Scientist: Let's start with the design as it stands. The target is a YCII-related domain-containing protein from bacteria, and the binder is a nanobody of 117 residues. Here are the two sequences, each numbered straight along the chain.

Target: MRVMVLVKATTESEAESAPPEWTAEMMQAMGRFNDDLREAGILLAAEGLQPSRHGKRVAFDGADRTVIDGPFAQTSELVAGYWLWEVRDMDEAVAWVKRCPNPMPVPSEIEIRPLYERRASD

Starting nanobody: EVQLVESGGGLVQPGGSLRLSCVGSGRIFSNYPMGWYRQAPGQEPEFLARILSDGSTKYADSVKGRFTISRDLAKSTVYLQMDYLKPEDTAVYYCNAEYGFPLASAWGQGTQVTVSS

Co-folded model of the target and the binder:
Amino acid sequence: MRVMVLVKATTESEAESAPPEWTAEMMQAMGRFNDDLREAGILLAAEGLQPSRHGKRVAFDGADRTVIDGPFAQTSELVAGYWLWEVRDMDEAVAWVKRCPNPMPVPSEIEIRPLYERRASD
Amino acid sequence: EVQLVESGGGLVQPGGSLRLSCVGSGRIFSNYPMGWYRQAPGQEPEFLARILSDGSTKYADSVKGRFTISRDLAKSTVYLQMDYLKPEDTAVYYCNAEYGFPLASAWGQGTQVTVSS
């Protein structure tokens, strides 16, 4: 099954305020984790996202299309980055995420969301 | 912003050697996992080697024992030493840096390696 693995934003990721030395240590640990994912054949895709101040939303209301510039409210609902994984089940996905280094210099969350499957197979 | 420039490609005979270089610019280079990939025409990109900031390395089985990745932190440069080259090593070789979380990659423009008699 495929899962989207969403790194939830924090005040620090939105402000880009993580200390440089902490960032270096996190990047090394993340590199090892991503190599483990590749070696296991799990990693399908991954991207980091810029802070929401660089983003736009397009609001849909009837025929209206309104452009809303970032930054956006509700920081913990924003996404700072993502992976796409191929896993057996949600228990495997959770087990892998537990091995992930914290991507933030503060307590944070990673959200795991299954993709819709087009057929009753796999 | 991270920018990468590969060099050292060229024409070499089978059994020969080449050393590829990848020079980084922008932020502190020592903090990024660095890697080498190659792509032959009509094929998907192939992972070759990676070096982490602590100097630990990983190699694809296809090149283990023939290729060596190394880093010179003072010169912001990553090297790929390629020995005992074979015609099947002919490809464009790309340098890669993983500089964002969970993953953001920078890629060079590539350098051509041709192994031919």

How does the nanobody sit?

Colleague: All three of its loops touch the target. In CDR1, binder Asn31 rests on target Ala24. In CDR2, Arg50 pairs with target Asp35, though target Arg38 lies close by with the same charge. Leu52 lies against Arg32, Ser53 hydrogen-bonds to Gln28, Asp54 reaches both Gln28 and Arg32, Ser56 bonds to Arg32, and Lys58 pairs with Glu39. In CDR3, Glu98 forms a salt bridge with Arg38. Phe101 fills a nonpolar patch of Val7, Met26, Ala80, Pro103 and Met104. Pro102 lies against Val7, Gly81, Tyr82 and Trp83, and its backbone bonds to Asn34. Leu103 covers Ala46 and pairs backbone to backbone with Gly48.

Scientist: How far can the outcomes be trusted?

Colleague: Structures and outcomes alike are computed: each verdict rests on how a prediction model rates the interface, and nothing has been measured at the bench.

Scientist: The first step joins two mutations, Leu52Arg and Phe101Tyr. Leu52 touches target Arg32, and Phe101 sits in the nonpolar patch. What happens?

Colleague: The pair is predicted to diminish binding, so the starting design remains the running best. The model finds no placement it trusts, so the new contacts can't be read. One likely problem is charge, since Arg52 would bring a second positive group towards target Arg32. The share due to Tyr101 is unknown.

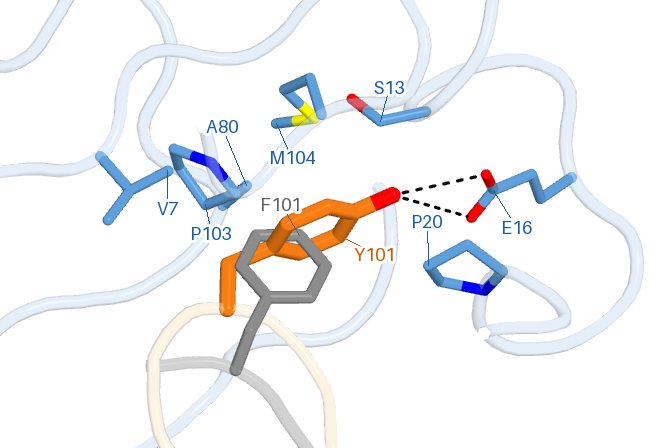
Close-up of Phe101Tyr, with the old side chain in gray, the new one in orange and target residues including Val7, Ala80, Pro103 and Met104 in blue. In every panel, a dashed line is a polar contact in that particular model; some don't hold up in repeat predictions, and the text doesn't count them.

Scientist: Next is Leu103Ile alone. Leu103 covers target Ala46 and holds the backbone pairing with Gly48.

Colleague: Computed binding goes up, and Ile103 is carried forward. It keeps both contacts and adds Asn34. Elsewhere, Asn31 and Pro33 now reach target Met27, and Phe101 shifts towards Trp22, Met27 and Met30 while leaving Val7, Ala80 and Met104. Isoleucine is as nonpolar as leucine and about the same size, which probably lets it keep the old contacts.

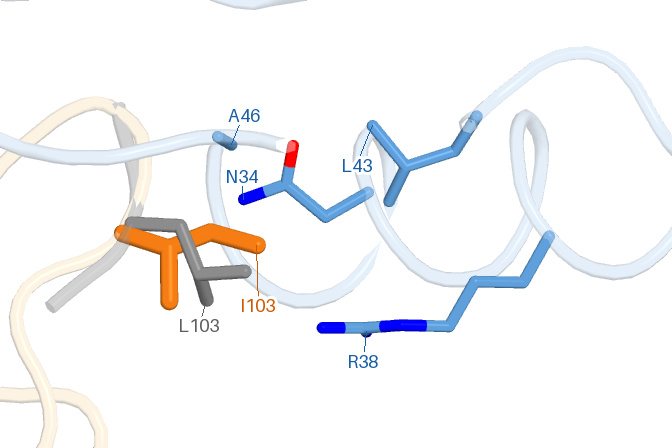
Close-up of Leu103Ile beside target residues Asn34, Arg38, Leu43 and Ala46.

Scientist: With Ile103 in place, Phe101 touches Trp22, Met26, Met27, Met30 and Pro103 of the target. What does Phe101Trp do?

Colleague: It is disfavored by the calculation, and Phe101 stays. Trp101 touches Val7, Met30 and Pro103 and gains a hydrogen bond to the backbone of Pro103, but it loses Trp22, Met26 and Met27. Asn31 and Pro33 also let go of Met27. The larger side chain may simply fit this patch less well.

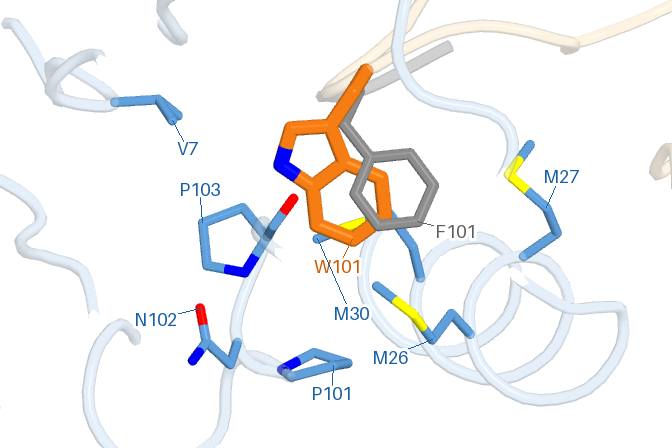
Close-up of Phe101Trp near target residues Val7, Met26, Met27, Met30 and Pro103.

Scientist: Then a CDR3 pair, Tyr99Trp with Ile103Pro. Tyr99 only grazes target Trp22 and Met27, while Ile103 covers Asn34 and Ala46 and pairs with Gly48.

Colleague: Predicted binding falls sharply, and the running best is unchanged. The model can't settle on a trustworthy placement. Proline is poor at backbone hydrogen bonding, so the pairing with Gly48 may well suffer, but Trp99 came along too and can't be cleared.

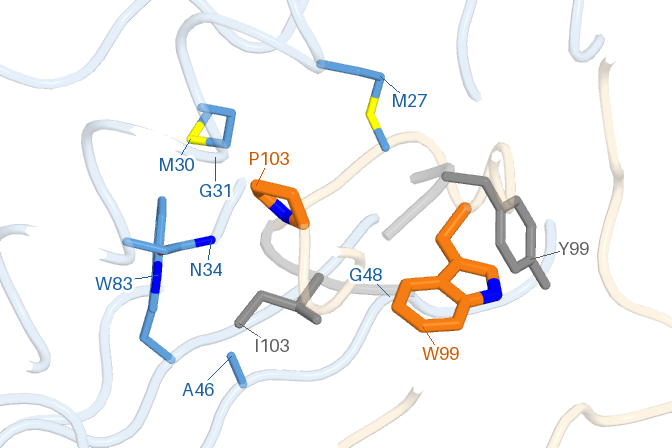
Close-up of Ile103Pro and Tyr99Trp, with target residues including Met27, Asn34, Ala46, Gly48 and Trp83.

Scientist: Now Leu52Ser with Pro102Ala. Leu52 lies on target Gln28 and Arg32. Pro102 touches Glu47, Gly81, Tyr82 and Trp83, and its backbone bonds to Asn34.

Colleague: Together they are predicted to be harmful, so neither is kept. The nanobody settles in a different pose. Ser52 finds no lasting partner, and Ala102 touches Ala46, Glu47 and Trp83 without the bond to Asn34. Both replacements are smaller, so lost nonpolar contact is a plausible cause, though the two can't be separated.

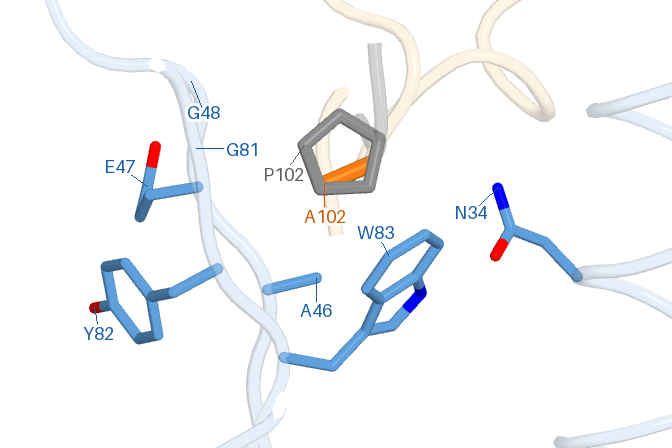
Close-up of Pro102Ala among target residues Asn34, Ala46, Glu47, Gly81, Tyr82 and Trp83.

Scientist: The next step moves to CDR1 and the start of CDR3: Arg27Asp plus Tyr99Phe. Arg27 forms a salt bridge with target Glu21, and Tyr99 still only grazes Trp22 and Met27.

Colleague: Computed binding goes down, and the running best stands. Neither new residue holds a steady contact. Asn31, Pro33 and Ser53 each lose a contact as well. Asp27 probably hurts by placing a negative charge where Glu21 had a positive partner. Phe99's part is unresolved.

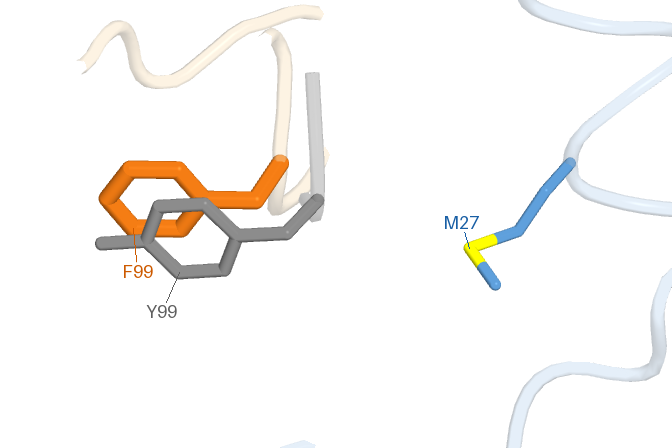
Close-up of Tyr99Phe near target Met27.

Scientist: What about Ser53Pro with Phe101Met? Ser53 hydrogen-bonds to Gln28 and to the backbone of Ala24, and Phe101 is in its patch of Trp22, Met26, Met27, Met30 and Pro103.

Colleague: This pair is favored by the calculation, and both mutations join the running best. Pro53 gives up the hydrogen bonds and lies against Ala24, Met27 and Gln28. Met101 touches the same five residues Phe101 did. Asn31 loses its contacts with Trp22 and Met27, and Pro102 leaves Glu47. Extra nonpolar contact from Pro53 may help, but no step isolates either mutation.

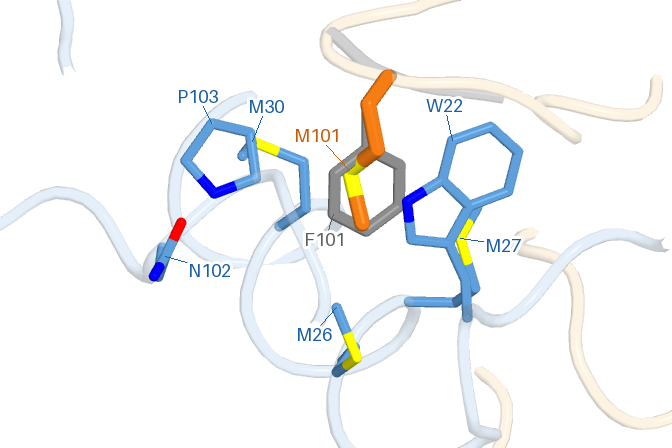
Close-up of Phe101Met with target residues Trp22, Met26, Met27, Met30 and Pro103.

Scientist: Next, Asp54Ser and Tyr99His. Asp54 bonds to Gln28 through both side chain and backbone, and forms a salt bridge with Arg32. Tyr99 is again at the edge of Trp22 and Met27.

Colleague: The pair is predicted to diminish binding by a wide margin, and it is dropped. No reliable placement emerges, so the contacts don't show which mutation is to blame.

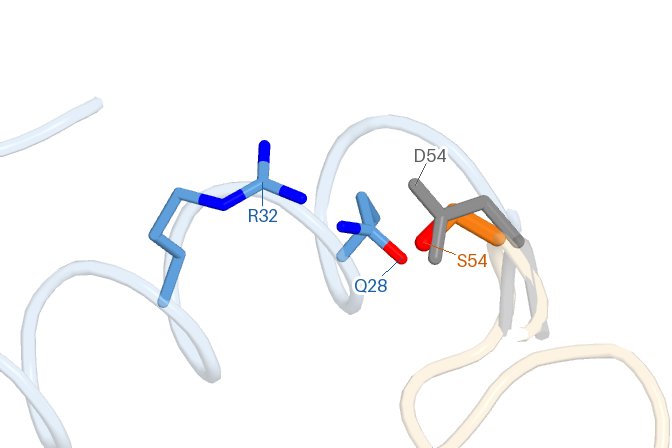
Close-up of Asp54Ser, laid onto the earlier design's pose, with target residues Gln28 and Arg32.

Scientist: Phe29Leu, on its own? Phe29 is in CDR1 and has no steady contact with the target.

Colleague: Predicted to be harmless: computed binding is about the same, and Phe29 stays for now. Leu29 doesn't touch the target either, although neighboring Tyr32 now reaches Met27. With no direct contact at stake, a small effect is unsurprising.

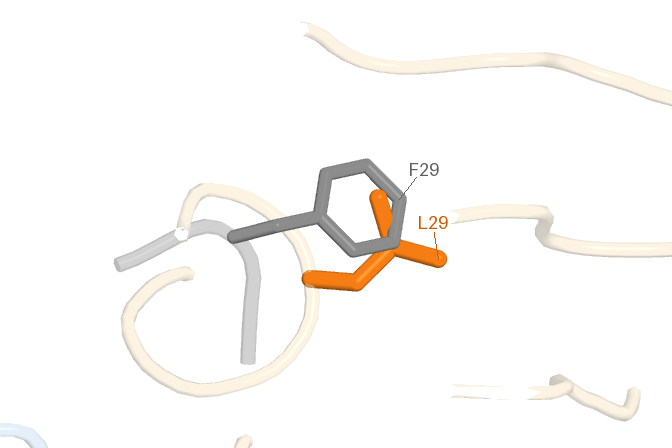
Close-up of Phe29Leu, with no target residue close enough to be drawn.

Scientist: And Asn31Tyr, which replaces a residue resting on target Ala24?

Colleague: Computed binding barely moves, so Asn31 is retained. Tyr31 touches Pro20 as well as Ala24, and Tyr32 reaches Met27. Met101 swaps Trp22 and Met27 for Val7 and Met104, while Pro53 loses Met27. The gains and losses seem to balance.

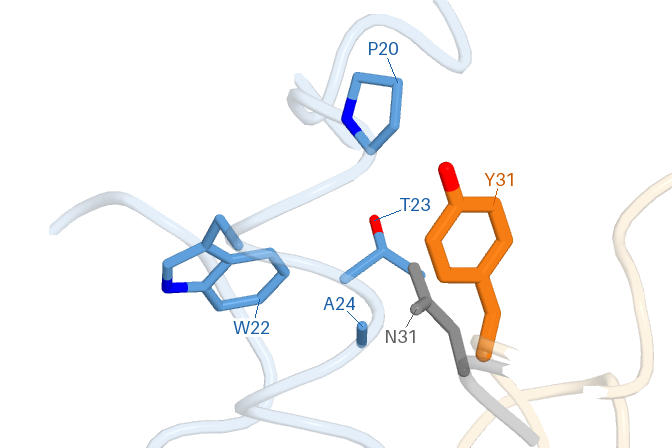
Close-up of Asn31Tyr beside target residues Pro20, Trp22, Thr23 and Ala24.

Scientist: Glu98Lys with Gly100Ala comes next. Glu98 forms the salt bridge with target Arg38, and Gly100 lies at the fringe of Trp22 and Met27.

Colleague: A large predicted loss, and the running best is untouched. The model offers no dependable placement. Lys98 would face Arg38 with a like charge, a likely source of trouble, but Ala100 may contribute.

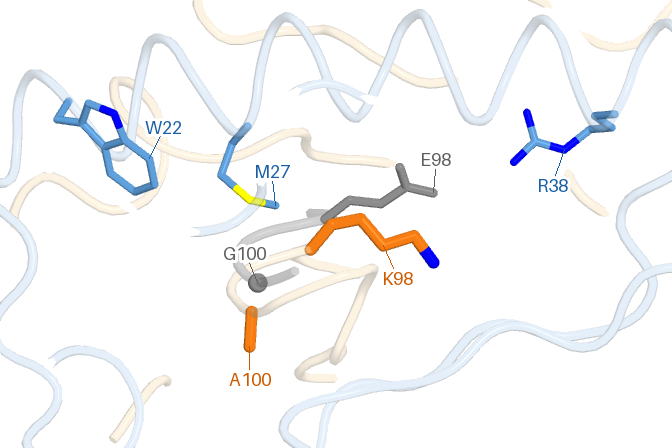
Close-up of Glu98Lys and Gly100Ala with target residues Trp22, Met27 and Arg38.

Scientist: Then Gly100Thr alone, at that same fringe position?

Colleague: It is strongly disfavored by the calculation, and Gly100 remains. Thr100 actually gains a contact with Trp22, so the contacts don't explain the drop. Perhaps there is little room for a side chain here.

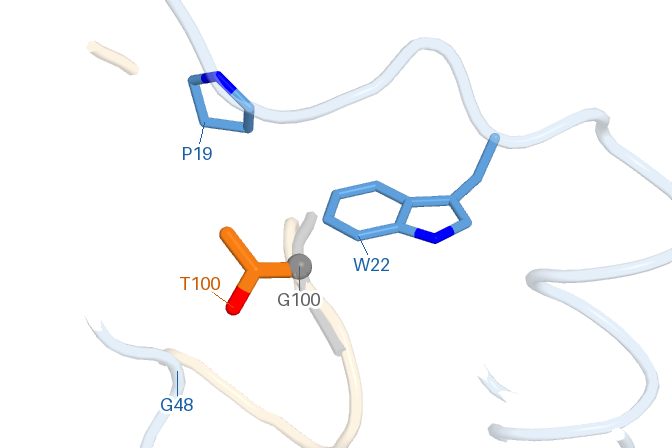
Close-up of Gly100Thr near target residues Pro19, Trp22 and Gly48.

Scientist: Now Phe29Leu returns, joined by Asp54Gln. Phe29 has no steady contact, and Asp54 has its bonds to Gln28 and its salt bridge with Arg32.

Colleague: The pair is predicted to boost binding, and both mutations are carried forward. Gln54 keeps the backbone bond to Gln28 and still lies against it, but gives up the side-chain bond and the salt bridge. Ser56 now bonds to Gln28, Tyr32 reaches Met27, and Asn31 leaves Ala24. Leu29 alone changed little in this same background, so the gain seems to depend on Gln54, alone or with Leu29. The lost salt bridge would suggest the opposite result, so the contacts leave the reason open.

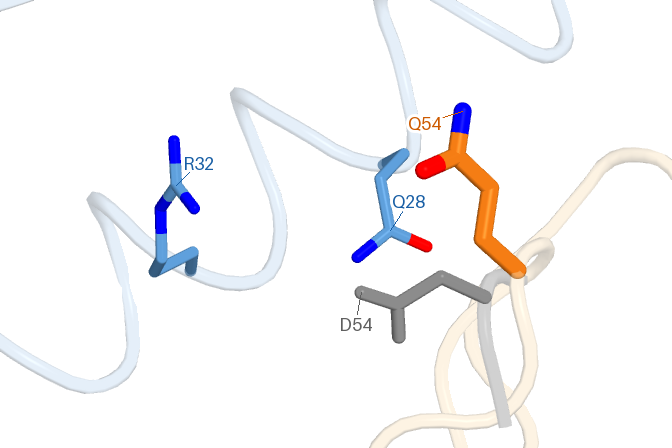
Close-up of Asp54Gln with target residues Gln28 and Arg32.

Scientist: What follows from Ser30Arg with Arg50Ile? Ser30 skims Ala24, and Arg50 pairs with Asp35 near Arg38.

Colleague: Computed binding goes down steeply, and neither is adopted. No placement is reliable enough to read. Ile50 can't replace the positive charge that answers Asp35, which probably matters, but Arg30 is a second suspect.

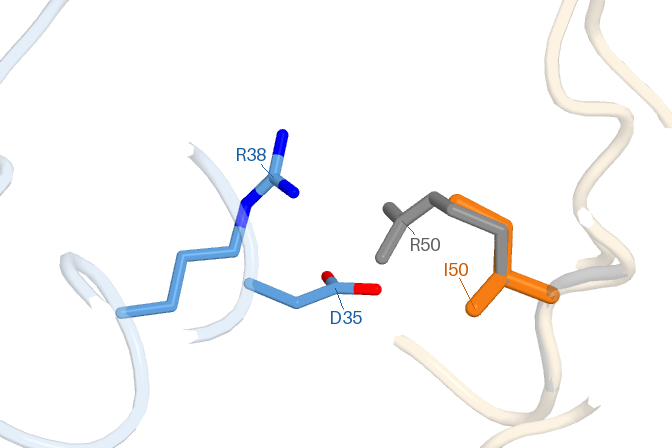
Close-up of Arg50Ile, laid onto the earlier design's pose, with target residues Asp35 and Arg38.

Scientist: Gln54Asp and Ala104Gly? That puts the acid back in place of Gln54, which lies on Gln28 and bonds to it through its backbone. Ala104 is just within reach of Gly48.

Colleague: Predicted to be harmful, so Gln54 and Ala104 stay. Asp54 regains its side-chain bond to Gln28 and its salt bridge with Arg32, yet the prediction still worsens. Pro53 loses Met27, Ser56 loses Gln28, and Gly104 merely skirts Glu47. This agrees with the earlier preference for Gln54, though Gly104 clouds the comparison.

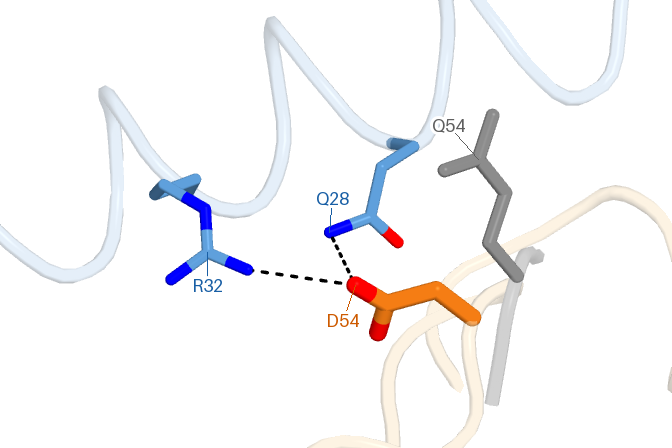
Close-up of Gln54Asp with target residues Gln28 and Arg32.

Scientist: Next, Leu52Gln with Met101Ile. Leu52 touches Gln28, Gly31 and Arg32, and Met101 now touches Val7, Met26, Pro103 and Met104.

Colleague: Together they are predicted to cost a great deal of binding, and the running best holds. Gln52 gains a hydrogen bond to Asp35 but loses its old contacts, and Ile101 keeps only Pro103. Pro33 and Pro53 leave Met27, and Gln54 drops its backbone bond to Gln28. Lost nonpolar contact is the likely theme, with the blame undivided.

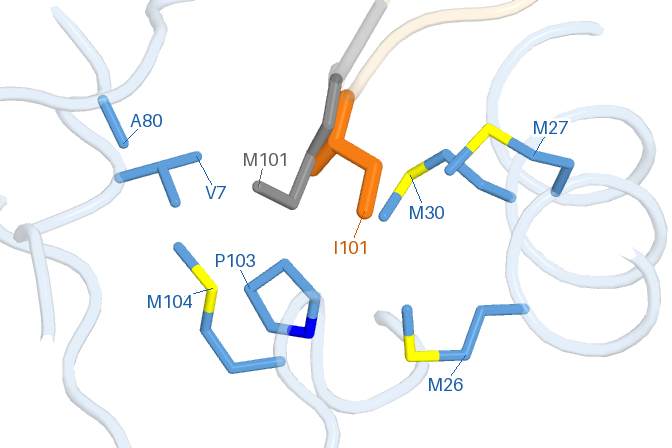
Close-up of Met101Ile with target residues including Val7, Met26, Pro103 and Met104.

Scientist: And Pro33Arg, where Pro33 lies against target Met27?

Colleague: A severe drop in computed binding, and Pro33 is kept. The model has no firm placement for this variant. A long, charged side chain is probably a poor match for a spot where a compact nonpolar one met Met27.

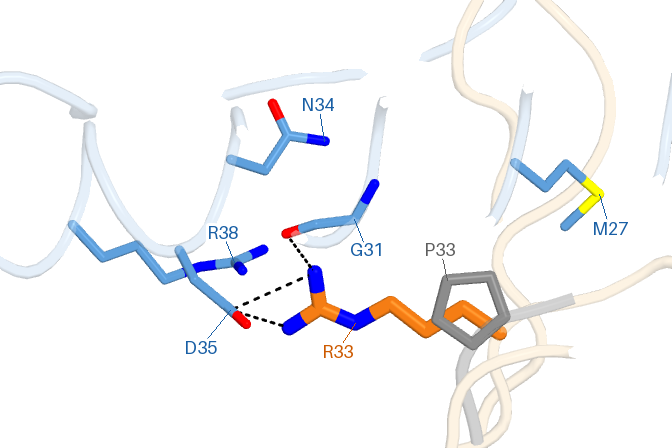
Close-up of Pro33Arg with target residues Met27, Gly31, Asn34, Asp35 and Arg38.

Scientist: Where does that leave the overall best?

Colleague: It is the running best with Leu29, Pro53, Gln54, Met101 and Ile103. It is predicted to bind far better than the start, with moderate confidence in its interface.

Final nanobody: EVQLVESGGGLVQPGGSLRLSCVGSGRILSNYPMGWYRQAPGQEPEFLARILPQGSTKYADSVKGRFTISRDLAKSTVYLQMDYLKPEDTAVYYCNAEYGMPIASAWGQGTQVTVSS

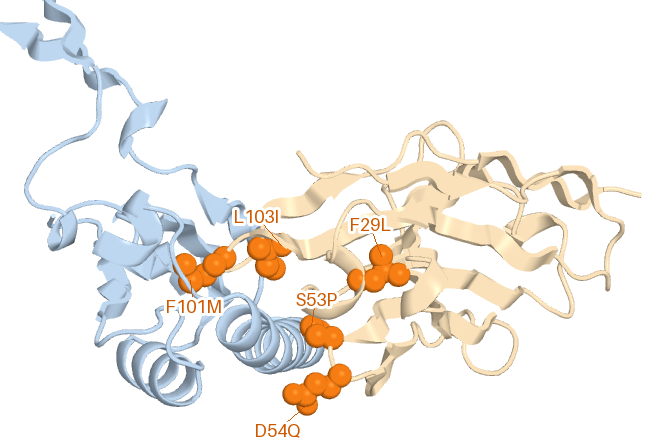
The whole final complex, with the target in pale blue, the binder in pale orange and the side chains that differ from the start as orange spheres.

Scientist: So what does this target want from a binder?

Colleague: The predictions favor nonpolar side chains over its nonpolar patches. At binder position 101, Met serves well near Val7, Met26, Pro103 and Met104. Trp alone is disfavored there, while Tyr and Ile fail only in company. Position 103 favors Ile over Leu, against Asn34 and Ala46. Pro33 and Pro53 suit the surface around Met27, and Arg at 33 is best avoided. Leu52 and Pro102 look worth keeping, though their replacements were tried only in pairs.

Scientist: And the charged and polar positions?

Colleague: Keep Arg50 for Asp35 and Glu98 for Arg38. Both choices make sense by charge, but the evidence comes from paired mutations. Lys58, facing Asp35 and Glu39, was never varied. At 54, the predictions lean towards neutral Gln over Asp, so an added salt bridge is no guarantee of a better design. Leave Gly100 without a side chain, since Thr alone costs a lot there. Positions 29 and 31 tolerate the single changes tried, so they offer freedom but little gain by themselves.